# Reading the interface between a minibinder and a bacterial metallopeptidase domain

The target is a metallopeptidase domain-containing protein from the Patescibacteria group, and the sequence shown may be just one domain of it. The binder is a helical miniprotein of 91 residues.

Target sequence: MIKITLDKNLDKETFLNFFELKAGGVDFGEKIIKSHPTVSKDNYQEYINDYYDKNKEELTKSLLEINDLAQQRQVDFFNAVKDIFKQDFSSKEYCGTLSIFDCNPRYLDKNVFQVYYKRSNQDKLRVIFHEVIHFIFFDYCRANLGGIVNGMDQNQGKYWDLSEIFNVIILNQLAFQKIIKKQEKIFYPKHKEIYSIIEKKWQESDGNMEKFIKESLVALS

Starting binder sequence: SYEEELKRLAKDMEGGNALRYLLMLFRYIAAKNGDEEASKITVDDLLAMSAEEVKKGLEELVRDGIITEEEAKQLFEAWKKFRSIIHFFID

Predicted starting complex, target first:
């Protein structure tokens, strides 16, 4: 079950984390200032409180629309996930928040992600399902492959590489494309070089997720 | 100056400034040691380091008297935090 909420306190944390951050070729401070030209480190807490108060109707409308769309699509989404993993993940709660900032972080330690509230509803849905699959993938690996993935870094290296490439592979399958209606692209340039290797492992595994993950992690070593 | 920027960042080790401070400290010690490549590392390079590598760099900074043990603990926690939250999913 997917649940999207508003959390202005998490947005205060997101501001602090991203306002002066330049990473992956992105100037997050520039993105924040583009939408919020008067926010600063001196005023951000009051700014965010005021923004949520002044934009309450738009934020609430965005929240209701995305939760309605997610409810309409999540049965098909979790059925497609079940076909991939041979396991039902629909009874677990997957939590995200809308954010007033276009930073879109994944907080693995909090089991939450954010999506910018001004994205189109279809783009929000794509981001939501992309991030939920990451949580499902890591849950699956911990439950079924703990001896192999224990101690591996979910934020970088081969485990992270596999999680991102897996999303590209499966979200471009017909069952998911009917839902998100937008092809997933290889986002990180370094993944273009290894994509065909992992896609080959996907085909050879013939629906056996444990085999796919084990052999892909070996191939990425 | 490099030292002036380091003093400024040391006063404000919250959020992204803590990560920037750690980056500049690692660049500083690399330059002092004549490691030209390490003196030019980016945030992406810093986040790709292992915990052992980051701890080793922090221990060197403490030994050289550049930061305190308490500052090293704060910077390590910030580095761990940023590794868990940084997400380059764009558009």
């Amino acid at each position: 079950m997917i649940k999207i909420t508003l959390d202005k306190n998490l947005d205060k944390e997101t501001f602090l984390n991203f306002f002066e951050l330049k990473a992956g070729g992105v100037d997050f401070g520039e993105k924040i200032i583009k939408s919020h030209p008067t926010v600063s480190k001196d005023n951000y807490q009051e700014y965010i409180n005021d923004y949520y108060d002044k934009n309450k109707e738009e934020l609430t409308k965005s929240l209701l629309e995305i939760n309605d769309l997610a409810q309409q699509r999540q049965v098909d989404f979790f059925n497609a996930v079940k076909d991939i993993f041979k396991q039902d993940f629909s009874s677990k709660e997957y939590c995200g928040t809308l954010s007033i900032f276009d930073c879109n972080p994944r907080y693995l330690d909090k089991n939450v992600f954010q999506v910018y509230y001004k994205r189109s509803n279809q783009d929000k849905l794509r981001v939501i399902f992309h991030e939920v699959i990451h949580f499902i993938f890591f849950d699956y690996c911990r439950a079924n492959l703990g001896g192999i993935v224990n101690g591996m870094d979910q934020n970088q290296g081969k485990y992270w590489d596999l999680s991102e490439i897996f999303n590209v592979i499966i979200l471009n399958q017909l069952a998911f494309q009917k839902i998100i209606k937008k092809q997933e692209k290889i986002f990180y340039p370094k993944h273009k070089e290894i994509y065909s290797i992992i896609e080959k492992k996907w085909q050879e595994s013939d629906g056996n997720m444990e085999k796919f993950i084990k052999e892909s992690l070996v191939a990425l070593s | 100056s490099y030292e002036e920027e380091l003093k400024r960042l040391a006063k404000d080790m919250e959020g992204g400034n803590a990560l920037r401070y750690l980056l500049m400290l690692f660049r500083y010690i690399a330059a002092k040691n004549g490691d030209e490549e390490a003196s030019k590392i980016t945030v992406d390079d810093l986040l790709a380091m292992s915990a052992e590598e980051v701890k080793k760099g922090l221990e060197e900074l403490v030994r050289d008297g550049i930061i305190t043990e308490e500052e090293a603990k704060q910077l390590f926690e910030a580095w761990k935090k940023f590794r868990s939250i940084i997400h380059f999913f764009i558009d």

The site combines helices and loops. It includes the target's stretch from L16 to V26, a loop from D102 to Y107, a helix bearing H130 and E131, and the regions around Q156 and F187.

All structures and outcomes here are computed, so each verdict comes from a model and none from an experiment. Every round makes one edit to the reference, the best design so far, which is initially the starting binder.

## Round 1

True or false: I to V at position 90 changes predicted binding very little.

Result: True, and the edit is dropped. In the binder's C-terminal loop, I90 rests against the target's F187, whereas the smaller V90 rests against R119. The binder's R83 also gains contact with the target's N155, and its F88 with V127. The tail seems able to trade partners at little cost.

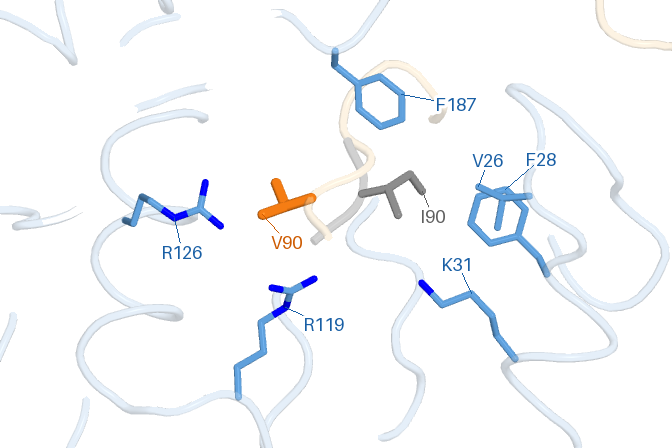
I to V at position 90 near the target's R119 and F187, with the old side chain in gray, the new one in orange and target residues in blue. These views use one predicted model apiece and draw its polar contacts as dashes; some don't hold up in repeat predictions, and the text doesn't count them.

## Round 2

Does L to P at position 47 enhance predicted affinity over the reference?

Result: No, it diminishes it, and L47 stays. This residue in the binder's helix 3 has no consistent contact with the target, yet with proline the model cannot place the binder confidently. Proline lacks the backbone NH that helical hydrogen bonding needs, so the harm may come through the binder's own fold.

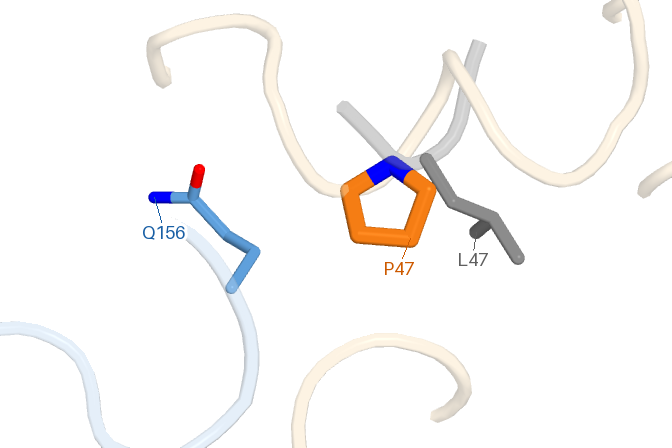
L to P at position 47, with the target's Q156.

## Round 3

Assume F to L at position 82 is introduced. Is binding predicted to drop?

Result: No, it is predicted to stay level, and F82 remains. Either side chain packs from the binder's helix 5 against the target's N17, suggesting that an aromatic ring is not essential. Hydrogen bonds from the binder's G16 to the target's L16 and from its K81 to N17 disappear without an evident penalty.

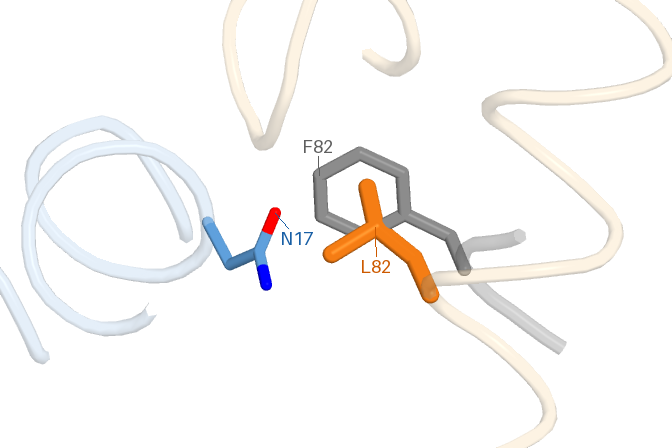
F to L at position 82, beside the target's N17.

## Round 4

Does L to E at position 19 improve modelled binding?

Result: No, it makes it far worse, and the edit is discarded. L19, in the binder's helix 2, only grazes the target's L21, and the glutamate variant has no reliable bound arrangement. So light a contact hardly explains the loss. Perhaps leucine supports the binder's hydrophobic packing, where a charge would be costly to bury.

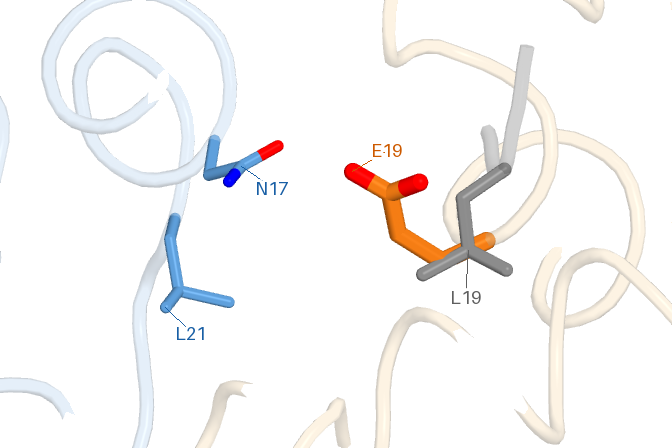
L to E at position 19, with the target's N17 and L21.

## Round 5

With E to Q at position 14, is the binder predicted to bind more tightly than the reference?

Result: No, predicted binding is essentially unchanged, so E14 stays. Both residues merely brush the target's L16 from a binder loop, and the charge appears unimportant. Elsewhere, the binder's D91 comes close to the target's similarly charged D123.

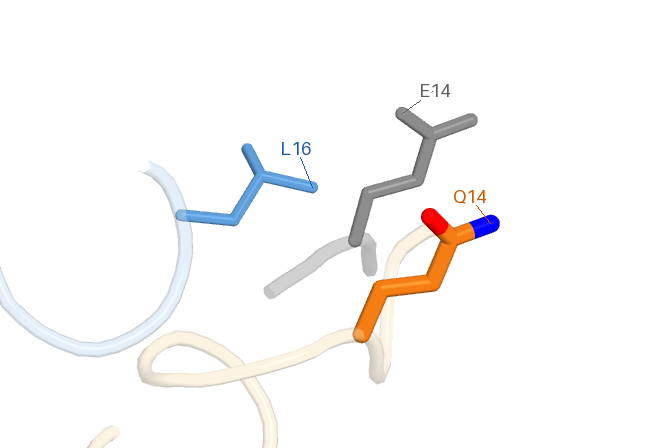
E to Q at position 14, near the target's L16.

## Round 6

Is D to N at position 91 expected to be affinity-enhancing or affinity-reducing?

Result: It is expected to be enhancing, and this variant becomes the reference. D91, the binder's last residue, makes only glancing contact with the target's R119, D123, R126 and K182. N91 settles elsewhere, packing on the target's F28 and hydrogen bonding to K31, N104 and the backbone of C103. Asparagine is neutral and can both donate and accept hydrogen bonds, which plausibly suits this polar niche.

Other contacts shift too. The binder's K80 gains a salt bridge to the target's D153, its I85 a backbone hydrogen bond with R106, and its I86 contact with F28, while its R83 leaves Q156. The benefit may therefore be spread along the whole segment.

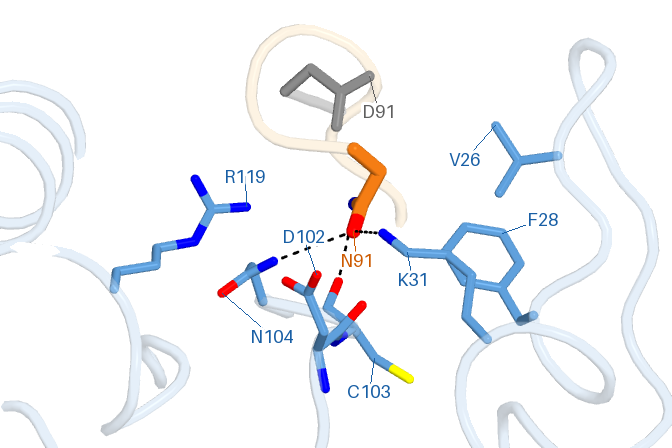
D to N at position 91, with the target's F28, K31, C103, N104 and R119.

## Round 7

True or false: I to F at position 85 changes predicted binding very little.

Result: False; predicted binding deteriorates, and the edit is dropped. At the end of the binder's helix 5, I85 nestles among the target's N17, F18, R106 and Y107, with a backbone hydrogen bond to R106. With phenylalanine, the binder's placement becomes uncertain. A broad, rigid ring may fit this space poorly.

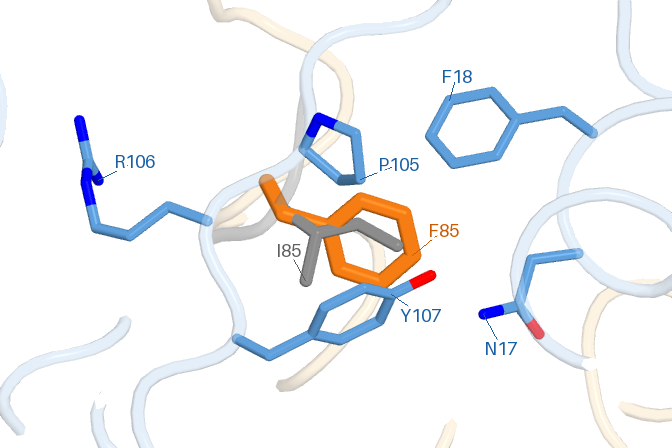
I to F at position 85, among the target's N17, F18, P105, R106 and Y107.

## Round 8

Does I to M at position 85 enhance predicted affinity over the reference?

Result: Yes, greatly, and M85 is carried forward alongside N91. Methionine keeps the packing on the target's N17, F18 and Y107 and the backbone bond with R106, but packs on P105 in place of R106. Its unbranched, flexible chain probably follows the pocket better than either branched isoleucine or stiff phenylalanine. Since all three are hydrophobic, shape is the likely distinction.

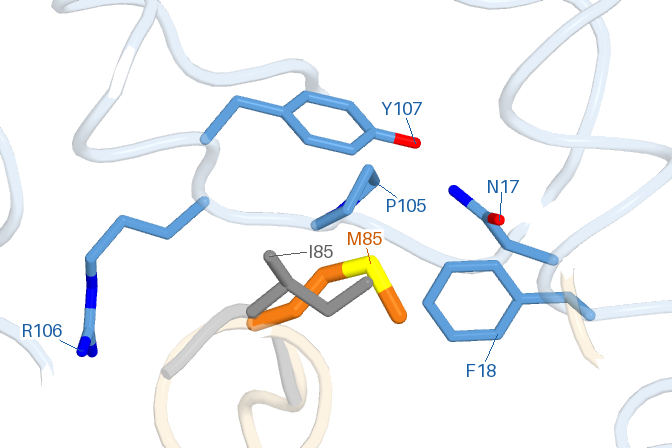
I to M at position 85, among the target's N17, F18, P105, R106 and Y107.

## Round 9

Assume K to E at position 80 is introduced. Is binding predicted to drop?

Result: Yes, it is predicted to drop sharply, and K80 stays. From the binder's helix 5, this lysine lies against the target's D153 and Q156 and forms a salt bridge with D153. Glutamate puts a negative charge beside that aspartate, presumably turning attraction into repulsion.

The binder's I86 also loses the target's F28, and its H87 loses a hydrogen bond to R106. New contacts from the binder's V43 to the target's A23, and a salt bridge from its K81 to E13, do not compensate.

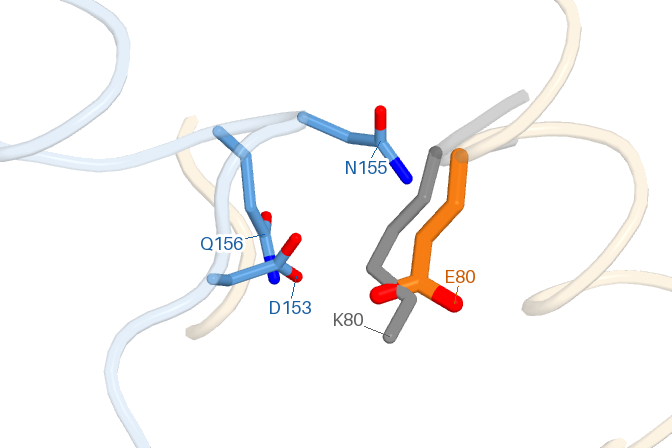
K to E at position 80, with the target's D153, N155 and Q156.

## Round 10

Does S to Y at position 84 improve modelled binding?

Result: No, it makes it far worse, so S84 is retained. This small residue in the binder's helix 5 sits against the target's N155 and hydrogen bonds to it, while its backbone bonds to R106. Tyrosine loses these interactions and leans on the target's L108, probably because it is too large for the original spot.

The binder's W79 loses the target's Q156, and its K80 loses D153. Its R83 now engages D153 and N155, and its R8 pairs with the target's E20, but the rearranged interface is a poor substitute.

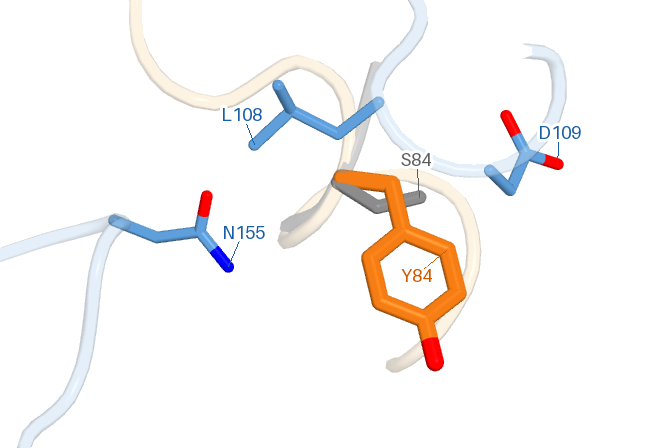
S to Y at position 84, with the old binder laid onto the new pose and the target's L108, D109 and N155 drawn.

## Round 11

With G to V at position 16, is the binder predicted to bind more tightly than the reference?

Result: Yes, tighter binding is predicted, and V16 joins M85 and N91 in the reference. G16, in the binder's helix 2, offers only a backbone hydrogen bond with the target's L16. Valine preserves it and adds packing against the target's N17, F19, E20 and L21. A compact hydrophobic side chain seems to fill space that glycine leaves empty.

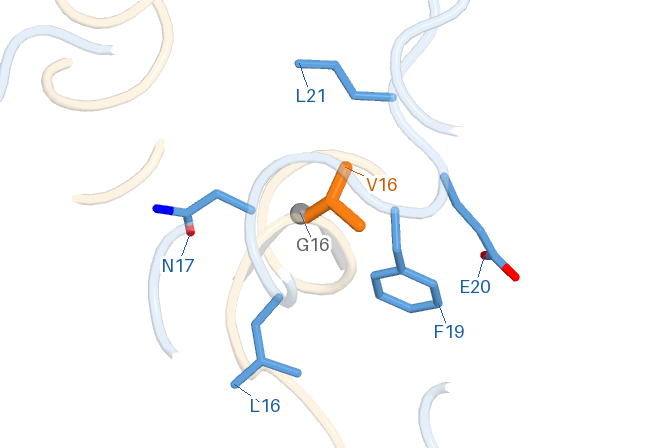
G to V at position 16, with the target's L16, N17, F19, E20 and L21.

## Round 12

Is F to I at position 88 expected to be affinity-enhancing or affinity-reducing?

Result: It is expected to be neither, and F88 stays. In the binder's tail, the ring touches the target's A23, G24, F187 and Y188, while isoleucine keeps only G24. The contacts do not explain why losing this packing costs so little.

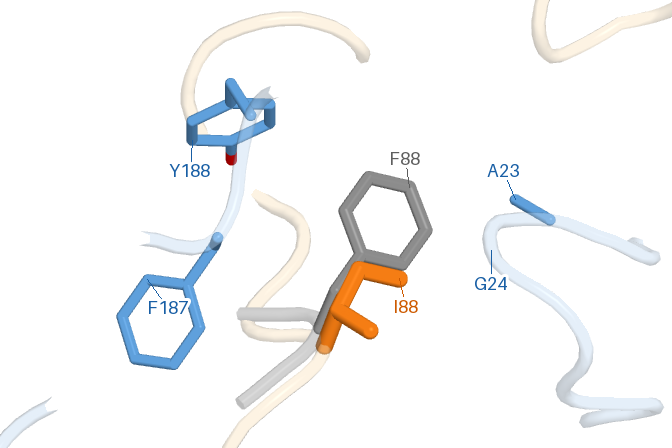
F to I at position 88, with the target's A23, G24, F187 and Y188.

## Round 13

True or false: A to L at position 51 changes predicted binding very little.

Result: True, so the edit is not kept. A51, in the binder's helix 4, scarcely reaches the target's Q156, while leucine packs against it. Covering a polar side chain with a hydrophobic one may simply offer little reward.

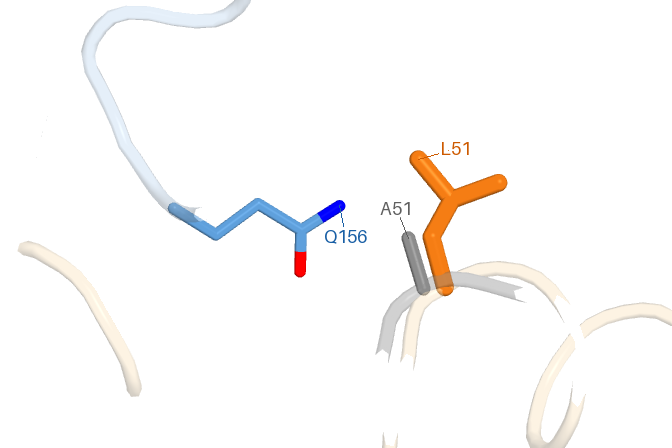
A to L at position 51, beside the target's Q156.

## Round 14

Does F to N at position 88 enhance predicted affinity over the reference?

Result: No, the two are comparable, and F88 again remains. Asparagine gives up the ring's packing and only skims the target's H130, E164 and F187. The binder's N91 also loses its contact with the target's F28 and its bonds to C103 and N104, while its S84 gains L108. The level outcome is hard to explain from these contacts, and it cautions against treating the exact arrangement of N91 as essential.

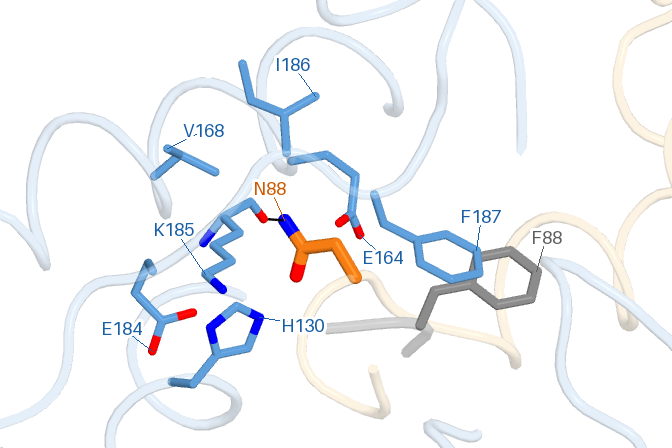
F to N at position 88, with the old binder laid onto the new pose and the target's H130, E164 and F187 among the residues drawn.

## Round 15

Assume F to Y at position 89 is introduced. Is binding predicted to drop?

Result: No, it is predicted to hold steady, and the reference is unchanged. F89, in the binder's tail, lies against the target's H130 and F187, and tyrosine retains only H130. The added hydroxyl appears tolerated but finds no hydrogen bond with the target.

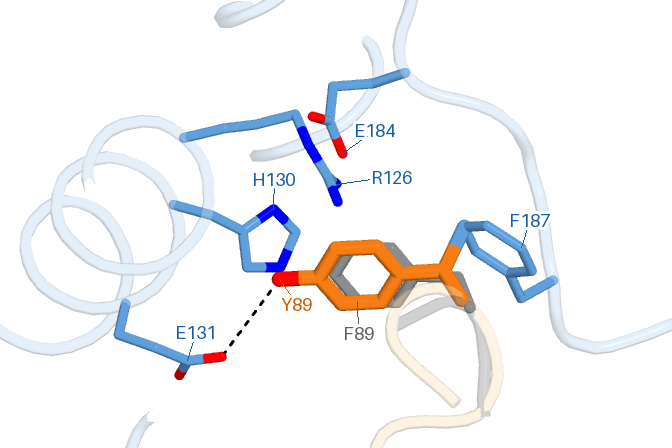
F to Y at position 89, with the target's H130, E131 and F187.

## Round 16

Does I to V at position 90 improve modelled binding now that the reference carries V16, M85 and N91?

Result: No, it is roughly neutral, and I90 stays. The binder's residue 90 has different neighbors than in round 1: both side chains pack on the target's N104 and V127, with a backbone hydrogen bond to R119. Isoleucine's extra carbon seems dispensable in either setting.

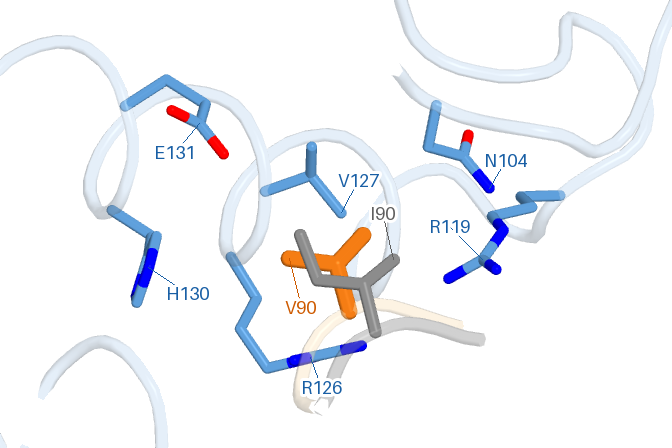
I to V at position 90, with the target's N104, R119 and V127.

## What this target wants from a binder

The best design overall combines G to V at position 16, I to M at position 85 and D to N at position 91. It is predicted to bind far better than the starting binder, with a confidently modelled interface.

Final binder sequence: SYEEELKRLAKDMEGVNALRYLLMLFRYIAAKNGDEEASKITVDDLLAMSAEEVKKGLEELVRDGIITEEEAKQLFEAWKKFRSMIHFFIN

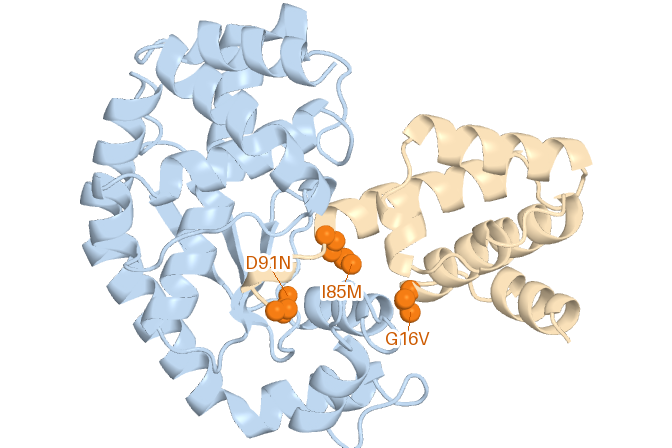
The whole final complex, with the target in pale blue, the binder in pale orange and side chains that differ from the start as orange spheres.

The binder's helix 5 and tail carry most of the interface, with helix 2 adding a patch. The predictions favor a positive side chain at position 80 facing the target's D153, a small polar one at 84 beside N155, and flexible methionine at 85 against N17, F18, P105 and Y107. They also favor compact valine at 16, along the target's L16 to L21, and a neutral amide at 91 near K31 and N104.

Binder positions 14, 51, 82, 88, 89 and 90 tolerate the substitutions tried, so a visible contact need not be a decisive one. The predictions argue against a negative charge at 80, bulky rings at 84 or 85, glutamate at 19 and proline at 47. The last two hardly contact the target, which suggests that preserving the binder's fold matters as well as fitting the site.